Engineering an antibody against a SnoaL-like protein

The antibody studied here covers a surface formed by a helix, neighbouring strands and loops of a SnoaL-like domain-containing protein from Pseudomonadota. Charged side chains lie beside a patch of aromatic and aliphatic ones. Every structure and every verdict on binding below comes from computation rather than experiment.

The target sequence is: MHKIASYNQILESENMTLQLPDVVQAYFAVTNGGDAAQLASCFRSDATVSDERKTYEGTTAIEAWQQEARRAFIYQVQPLHALQGQGRLTVIAHLVGNFPGSPVQLSHVFTLEGGRIRSLEITPC

The starting antibody Fv is: VH: EVQLVQSGAEVKKPGSSVKVSCKASGYTFTGYDMHWVRQAPGQGLEWIGEIYPSDGETNYNQKFKDRATLTVDKSTSTAYMELSSLRSEDTAVYYCARDLVGLFGVRAFAIWGQGTLVTVSS VL: DIQMTQSPSSVSASVGDRVTITCKASQGINNYLAWYQQKPGKSPKLLIYAANNLHSGVPSRFSDSGSGTDFTLTISSLQPEDFATYFCQQGFSTPLTFGGGTKVEIK

Here is the predicted structure of the unmutated complex.
Amino acid sequence: MHKIASYNQILESENMTLQLPDVVQAYFAVTNGGDAAQLASCFRSDATVSDERKTYEGTTAIEAWQQEARRAFIYQVQPLHALQGQGRLTVIAHLVGNFPGSPVQLSHVFTLEGGRIRSLEITPC
Amino acid sequence: EVQLVQSGAEVKKPGSSVKVSCKASGYTFTGYDMHWVRQAPGQGLEWIGEIYPSDGETNYNQKFKDRATLTVDKSTSTAYMELSSLRSEDTAVYYCARDLVGLFGVRAFAIWGQGTLVTVSS
Amino acid sequence: DIQMTQSPSSVSASVGDRVTITCKASQGINNYLAWYQQKPGKSPKLLIYAANNLHSGVPSRFSDSGSGTDFTLTISSLQPEDFATYFCQQGFSTPLTFGGGTKVEIK
């Protein structure tokens, strides 16, 4: 996190809204590529994802979460801008696909630890 | 393989209670809402309620709220529906059903139990 | 509660016919619509979810069109195995509600 702290300070400036920490960029690339098995490398072994009031703990549950979503719907998630503050990275992403309520913008709040995702919370904006 | 296996048929007298079980396998039980739906002979489908196994939170069709109780046993991955003060109009096949996906707010049921016939006769 | 009004209540058709079944919600349901097929003595089988998504393993002759409050299930070329009762269902708000059903009979 020492290297990430300096990067996080840059993200808090308006000049870095389109550049994300490497692991967060990888998260979006992996989720859009449909290979849920690669998701584990983005997350800590004890990481959590909170989505639609459900919590997924650990990399096995997180992989299953993504496999389930991609089995049910075809969609893309495009990060639009990011705001760093209070140890949290908030990424507003545009989702478009064949799910009900598409298109939608959703807030993705990441916490990072050791260059990996410790927690991800996905909520409406 | 994802499966929901229900308890066997029951014959009940008016005024009694019935408790139907639904054992889930092949998926993470706590990750999906469980729903209960009934179908009287020759009739349509009627939603009774839902339970979220992770915390036991329930939401009932108001029609059944005073008589239906939904519970889960996380250790056995089993959901239960109890209906009290039975009447002849409660004669129906009772189904447990799981959402297709636990995401996007989709409440479409791709996984159904085989159904449990409850016959209430006076 | 959101009422789902399904029509017709029954239809008699020949193999190869195009069959349409309509489902009207009493208010907007934002494409949270599912269609089920049910044969006698069996559990319902999911055909279509979220209005325009064909469930895995369901033949492509089944489709949905519409939005808002008005939805139509189409069977483009009726097959003998399509004899069944069909239900729409809204998943937008609780209580979840079903249409009254449409019985499709093969002539």
């Amino acid at each position: 996190m020492h290297k990430i702290a300096s990067y996080n300070q840059i993200l808090e400036s308006e000049n870095m809204t389109l550049q994300l920490p490497d692991v967060v960029q990888a998260y979006f690339a992996v989720t859009n590529g449909g290979d849920a098995a690669q998701l584990a490398s983005c997350f800590r072994s004890d990481a959590t994802v909170s989505d639609e009031r459900k919590t997924y703990e650990g990399t096995t549950a997180i992989e299953a979460w993504q496999q389930e979503a991609r089995r049910a719907f075809i969609y893309q998630v495009q990060p639009l801008h990011a705001l760093q503050g209070q140890g949290r990275l908030t990424v507003i992403a545009h989702l478009v696909g064949n799910f009900p309520g598409s298109p939608v913008q959703l807030s993705h709040v990441f916490t990072l630890e050791g260059g990996r995702i410790r927690s991800l919370e996905i909520t409406p904006c | 393989e994802v499966q929901l296996v229900q308890s066997g048929a029951e014959v009940k007298k008016p005024g009694s209670s019935v408790k139907v079980s639904c054992k889930a396998s092949g998926y993470t039980f706590t990750g999906y809402d469980m729903h209960w739906v009934r179908q009287a002979p020759g009739q349509g489908l009627e939603w009774i309620g839902e339970i979220y196994p992770s915390d036991g939170e329930t939401n009932y069709n108001q029609k059944f709220k005073d008589r239906a109780t939904l519970t889960v046993d996380k250790s056995t991955s089993t959901a239960y529906m109890e209906l009290s003060s039975l009447r002849s109009e409660d004669t129906a096949v009772y189904y447990c059903a799981r959402d297709l996906v636990g995401l996007f707010g989709v409440r479409a049921f791709a996984i159904w139990g085989q159904g449990t016939l409850v016959t209430v006769s006076s | 509660d959101i009422q789902m009004t399904q029509s017709p209540s029954s239809v008699s058709a020949s193999v190869g016919d195009r069959v349409t079944i309509t489902c009207k919600a009493s208010q907007g349901i934002n494409n949270y619509l599912a269609w089920y097929q049910q044969k006698p003595g069996k559990s319902p089988k999911l055909l279509i979810y979220a209005a325009n998504n064909l469930h895995s393993g369901v033949p492509s002759r089944f489709s949905d069109s519409g939005s808002g409050t008005d939805f139509t299930l189409t069977i483009s070329s009726l097959q003998p195995e399509d004899f069944a009762t069909y239900f729409c269902q809204q998943g937008f708000s609780t209580p979840l509600t079903f249409g009254g059903g449409t019985k499709v009979e093969i002539k």

Numbering is sequential along each chain. Antibody residues are marked heavy or light, and all others belong to the target. Initially, heavy CDR3 places heavy Leu103 against Trp65 and Ala69, and heavy Phe104 against Ala69, Phe73, Tyr75 and Phe99, while heavy Arg98 forms a salt bridge with Glu68. The light chain covers Ala72, Phe73, Asn98 and Pro100. Each design is compared with the baseline, the best sequence so far.

The first design changes heavy tyrosine 52 to asparagine and heavy phenylalanine 104 to methionine, and is predicted to be neutral. The methionine keeps only Phe99 of the ring's partners, while heavy position 52 trades packing on Lys54 for a hydrogen bond to the Arg53 backbone, which heavy Ser54 also reaches. These gains may offset the losses. The baseline stands.

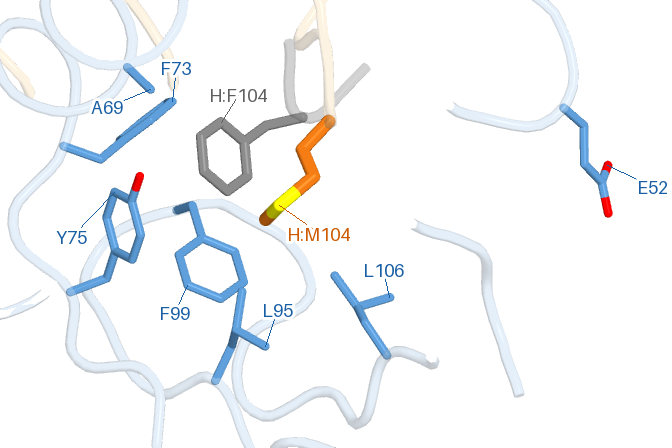
Heavy phenylalanine 104 (gray, old) to methionine (orange, new), with target Phe73, Tyr75 and Phe99 (blue). These views use one predicted model apiece and draw its polar contacts as dashes; the description keeps to bonds found in a majority of the models.

Changing heavy glycine 102 to aspartate and light tyrosine 32 to leucine is predicted to impair binding. The aspartate replaces a backbone hydrogen bond to Lys54 with a salt bridge, and the leucine still meets Pro100. The contacts do not explain the decline, though the loop may need glycine's flexibility.

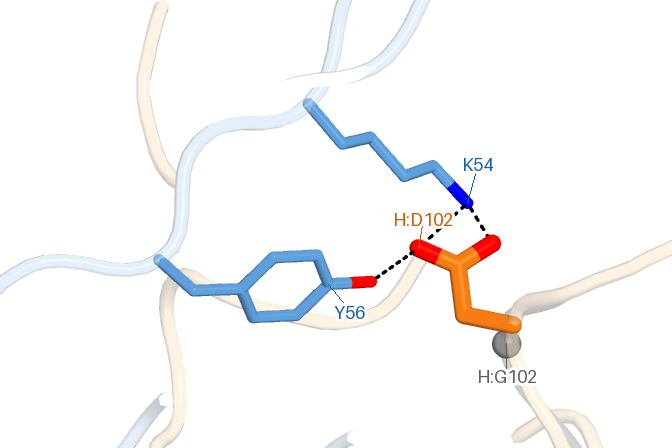
Heavy glycine 102 to aspartate, beside target Lys54 and Tyr56.

With heavy arginine 98 to histidine and heavy phenylalanine 104 to alanine, the design scores far below the baseline. No reliable complex emerges. Histidine is probably too short and weakly charged to pair with Glu68, and alanine cannot fill the ring's space, but either change could be responsible.

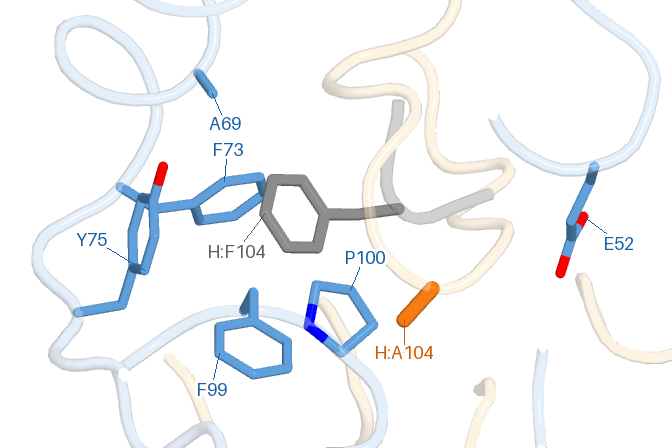
Heavy phenylalanine 104 to alanine, near target Phe73, Tyr75 and Phe99.

Heavy aspartate 33 to tryptophan, paired with light asparagine 30 to leucine, severely underperforms in silico. The original residues only graze the target, at Lys54 and at Pro100 and Gly101 respectively, and the variant cannot be placed with confidence. Crowding by tryptophan is one possible cause.

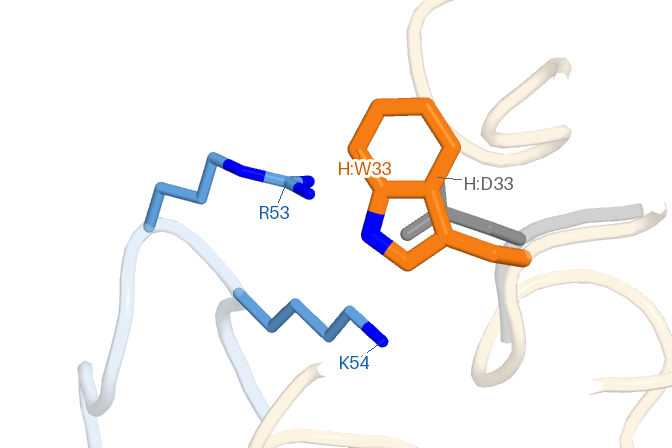
Heavy aspartate 33 to tryptophan, overlaid on the earlier pose beside target Arg53 and Lys54.

The design with light asparagine 31 to phenylalanine and light tyrosine 32 to leucine scores about level with the baseline and is not retained. The new ring lies against Phe99 and Pro100, and the leucine keeps Pro100. However, light Ala50 leaves Pro100 and light Asn53 leaves Phe73, so packing seems mostly redistributed.

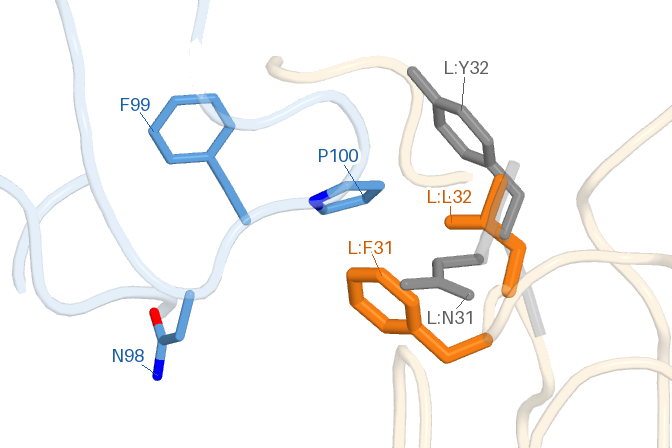
Light asparagine 31 to phenylalanine and light tyrosine 32 to leucine, near target Phe99 and Pro100.

Heavy glycine 31 to aspartate with heavy leucine 103 to isoleucine is predicted to be beneficial, and both enter the baseline. The isoleucine keeps Ala69 and exchanges Trp65 for Asp51, while light Tyr32 gains a hydrogen bond to the Pro100 backbone. The aspartate loses glycine's backbone bond to Lys54 and makes little contact. Neither change can be credited alone.

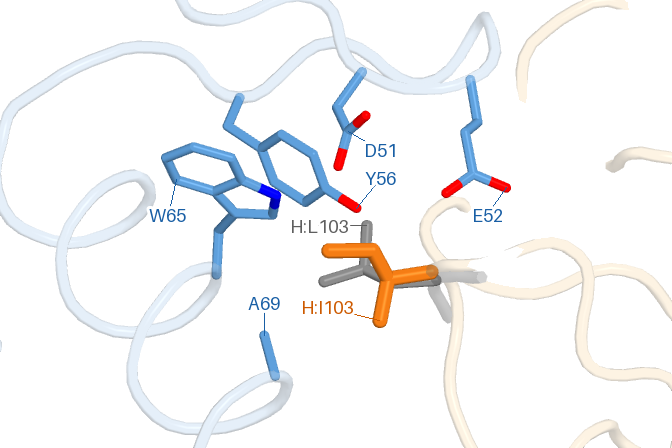
Heavy leucine 103 to isoleucine, among target Asp51, Trp65 and Ala69.

Next, heavy valine 101 to arginine and heavy phenylalanine 104 to valine together score far below this baseline. The modelled binding position becomes uncertain. Arginine may be too large where valine rested on Glu68 and Ala72, and a valine at heavy position 104 probably cannot span Phe73, Tyr75, Leu95 and Phe99.

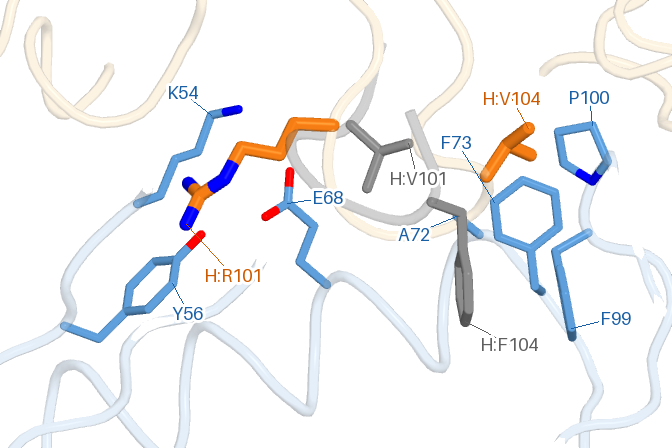
Heavy valine 101 to arginine and heavy phenylalanine 104 to valine, overlaid on the earlier pose near target Glu68, Ala72 and Phe73.

Returning heavy aspartate 31 to glycine while changing heavy valine 106 to threonine is predicted to improve binding, and both are carried forward. The glycine backbone now bonds to Tyr56, and heavy Thr30 forms hydrogen bonds with the backbone and side chain of Thr55. Heavy Thr106 keeps Phe73 but releases Pro100, and heavy CDR3 loses its backbone bonds to Glu52. A closer fit of heavy CDR1 along the strand plausibly outweighs these losses.

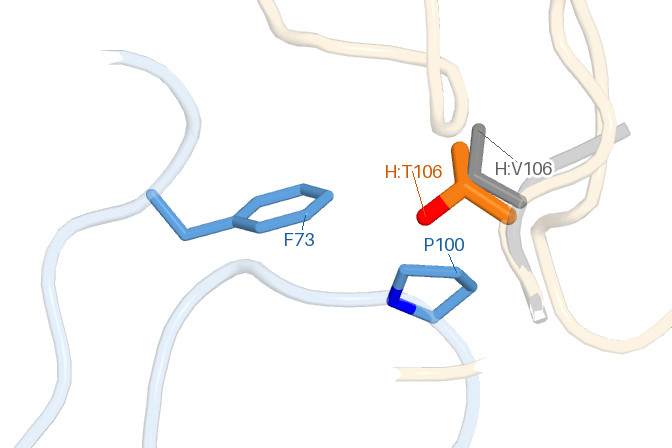
Heavy valine 106 to threonine, beside target Phe73 and Pro100.

A design combining heavy phenylalanine 104 to methionine with light tyrosine 49 to phenylalanine greatly underperforms in silico. It yields no dependable structure. The light change removes the hydroxyl that bonded to the Ala72 backbone. Since the methionine was tolerated earlier, that bond may matter, although the surrounding sequence differs.

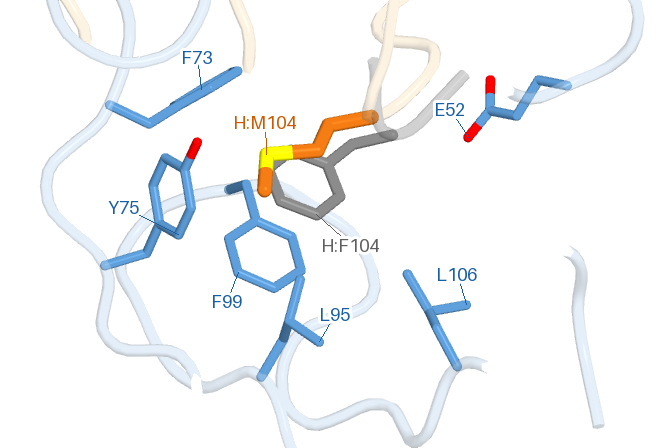
Heavy phenylalanine 104 to methionine, among target Phe73, Tyr75, Leu95 and Phe99.

Heavy isoleucine 103 to tyrosine with light threonine 94 to serine outperforms the baseline in silico and replaces it. Where isoleucine touched only Ala69, tyrosine also reaches Asp51, Trp65, Tyr75 and Ile122, and heavy Gly102 gains backbone bonds to Lys54 and Glu68. Light position 94 has no lasting contact before or after, so filling this pocket is the likelier explanation.

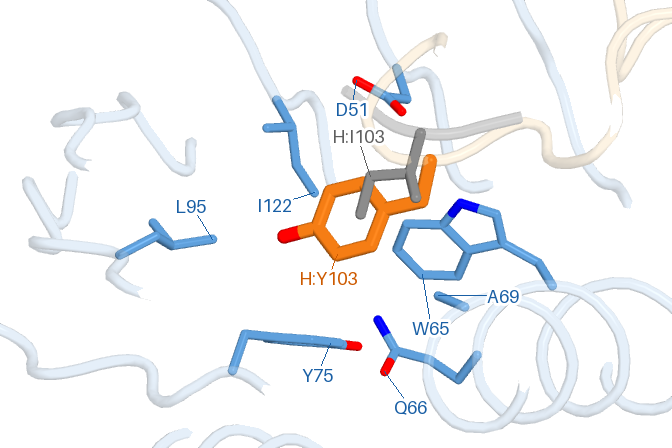
Heavy isoleucine 103 to tyrosine, among target Asp51, Trp65, Tyr75 and Ile122.

Changing heavy glycine 31 to valine and light asparagine 53 to glutamine is predicted to be strongly deleterious. The glutamine preserves a hydrogen bond to Asn98. The valine packs against Tyr56, Ala61 and Ala64, but the backbone bond to Tyr56 disappears, as do those between heavy Thr30 and the Thr55 backbone. A side chain here may push the loop off the strand, a cost that new salt bridges from heavy Asp33 apparently cannot repay.

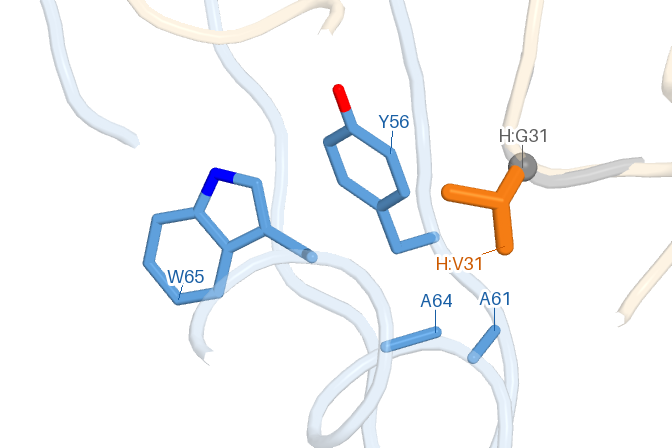
Heavy glycine 31 to valine near target Tyr56, Ala61 and Ala64, with the old binder overlaid on the new pose.

With heavy tyrosine 32 to phenylalanine and heavy aspartate 55 to tyrosine, the design scores far below the baseline. Phenylalanine still touches Glu68 but cannot hydrogen bond to it, and the new tyrosine forfeits the salt bridge to Arg53. Both changes remove a polar partner from a charged target residue, which probably accounts for the drop.

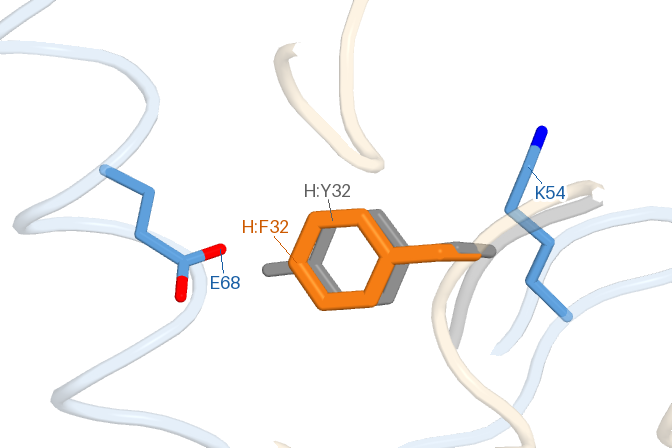
Heavy tyrosine 32 to phenylalanine, beside target Lys54 and Glu68.

Heavy glutamate 57 to serine plus heavy tyrosine 103 to isoleucine underperforms in silico. Serine hydrogen bonds to Arg53, where glutamate had packed, but isoleucine again reaches only Ala69. This supports the inference that the pocket favors a large ring.

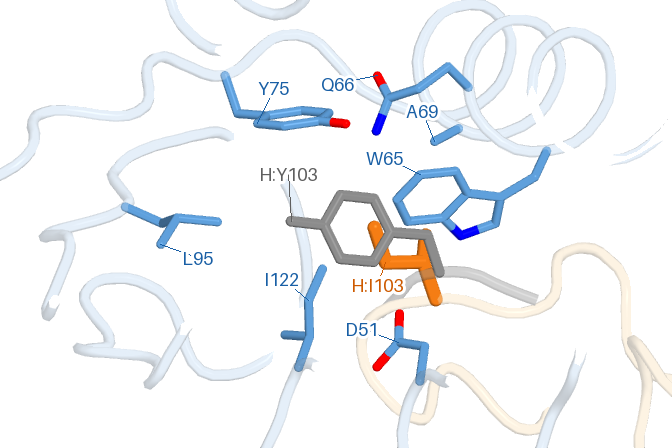
Heavy tyrosine 103 to isoleucine, among target Trp65, Ala69, Tyr75 and Ile122.

Changing heavy arginine 98 to asparagine and heavy phenylalanine 104 to valine is predicted to impair binding severely. No trustworthy arrangement is found. Neutral asparagine cannot reproduce the Glu68 salt bridge, and valine offers the aromatic patch much less surface, but their effects cannot be separated.

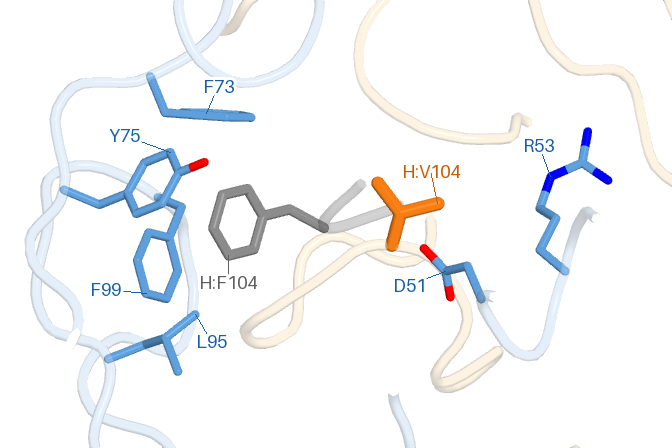
Heavy phenylalanine 104 to valine, near target Phe73, Tyr75, Leu95 and Phe99.

The design with heavy tyrosine 103 to glutamate and light asparagine 30 to serine scores below the baseline. Glutamate touches and hydrogen bonds to Trp65, but gives up the remaining pocket contacts and brings its negative charge close to Asp51, where repulsion is likely. Light position 30 remains peripheral.

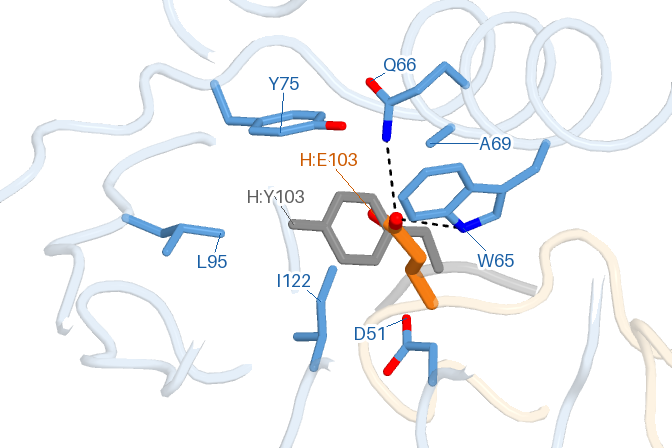
Heavy tyrosine 103 to glutamate, beside target Asp51 and Trp65.

Heavy aspartate 55 to glutamine with light tyrosine 32 to isoleucine is predicted to be deleterious. Glutamine loses the Arg53 salt bridge, while isoleucine rests on Pro100 without bonding to its backbone. Either lost polar interaction could contribute.

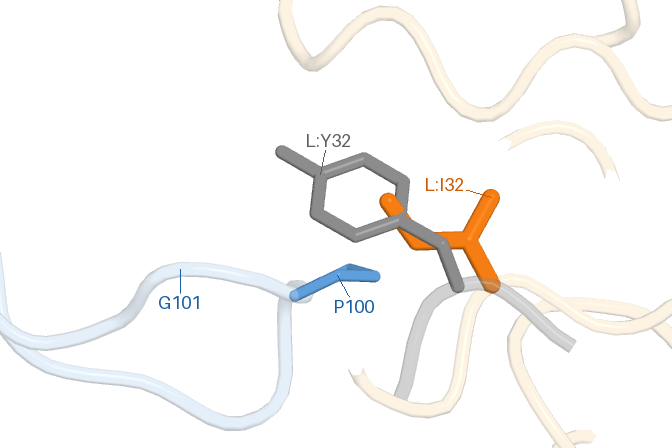
Light tyrosine 32 to isoleucine, beside target Pro100 and Gly101.

The best design overall carries heavy leucine 103 to tyrosine, heavy valine 106 to threonine and light threonine 94 to serine. It scores far above the starting antibody, and its interface is predicted with confidence.

Its sequence is: VH: EVQLVQSGAEVKKPGSSVKVSCKASGYTFTGYDMHWVRQAPGQGLEWIGEIYPSDGETNYNQKFKDRATLTVDKSTSTAYMELSSLRSEDTAVYYCARDLVGYFGTRAFAIWGQGTLVTVSS VL: DIQMTQSPSSVSASVGDRVTITCKASQGINNYLAWYQQKPGKSPKLLIYAANNLHSGVPSRFSDSGSGTDFTLTISSLQPEDFATYFCQQGFSSPLTFGGGTKVEIK

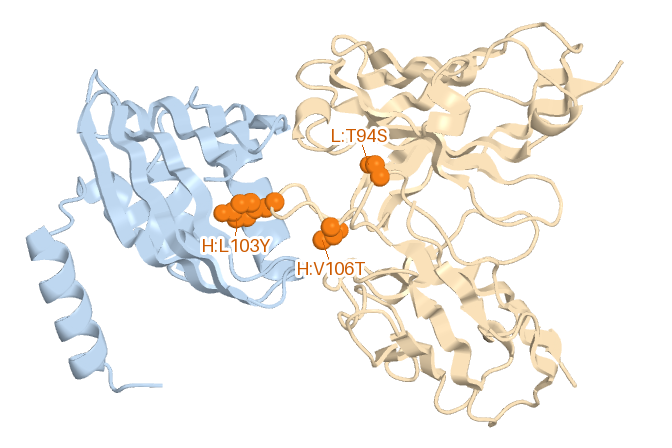
The final complex, with the target pale blue, the antibody pale orange and side chains that differ from the start as orange spheres.

For this target, the predictions favor adjacent aromatic residues in heavy CDR3: heavy Tyr103 in the pocket bounded by Asp51, Trp65, Ala69, Tyr75 and Ile122, and heavy Phe104 against Phe73, Tyr75, Leu95 and Phe99. Around them, they favor matched polar partners, with heavy Arg98 and heavy Tyr32 at Glu68, heavy Asp55 at Arg53, and the hydroxyls of light Tyr49 and light Tyr32 at the backbones of Ala72 and Pro100. Glycine suits heavy positions 31 and 102, where the backbone makes the contact.

The predictions argue against small side chains at heavy position 104, negative charge at heavy positions 102 and 103, bulk at heavy positions 31 and 33, and trading established hydrogen bonds for extra hydrophobic contact. Because the changes come in pairs, each single-position preference remains an inference.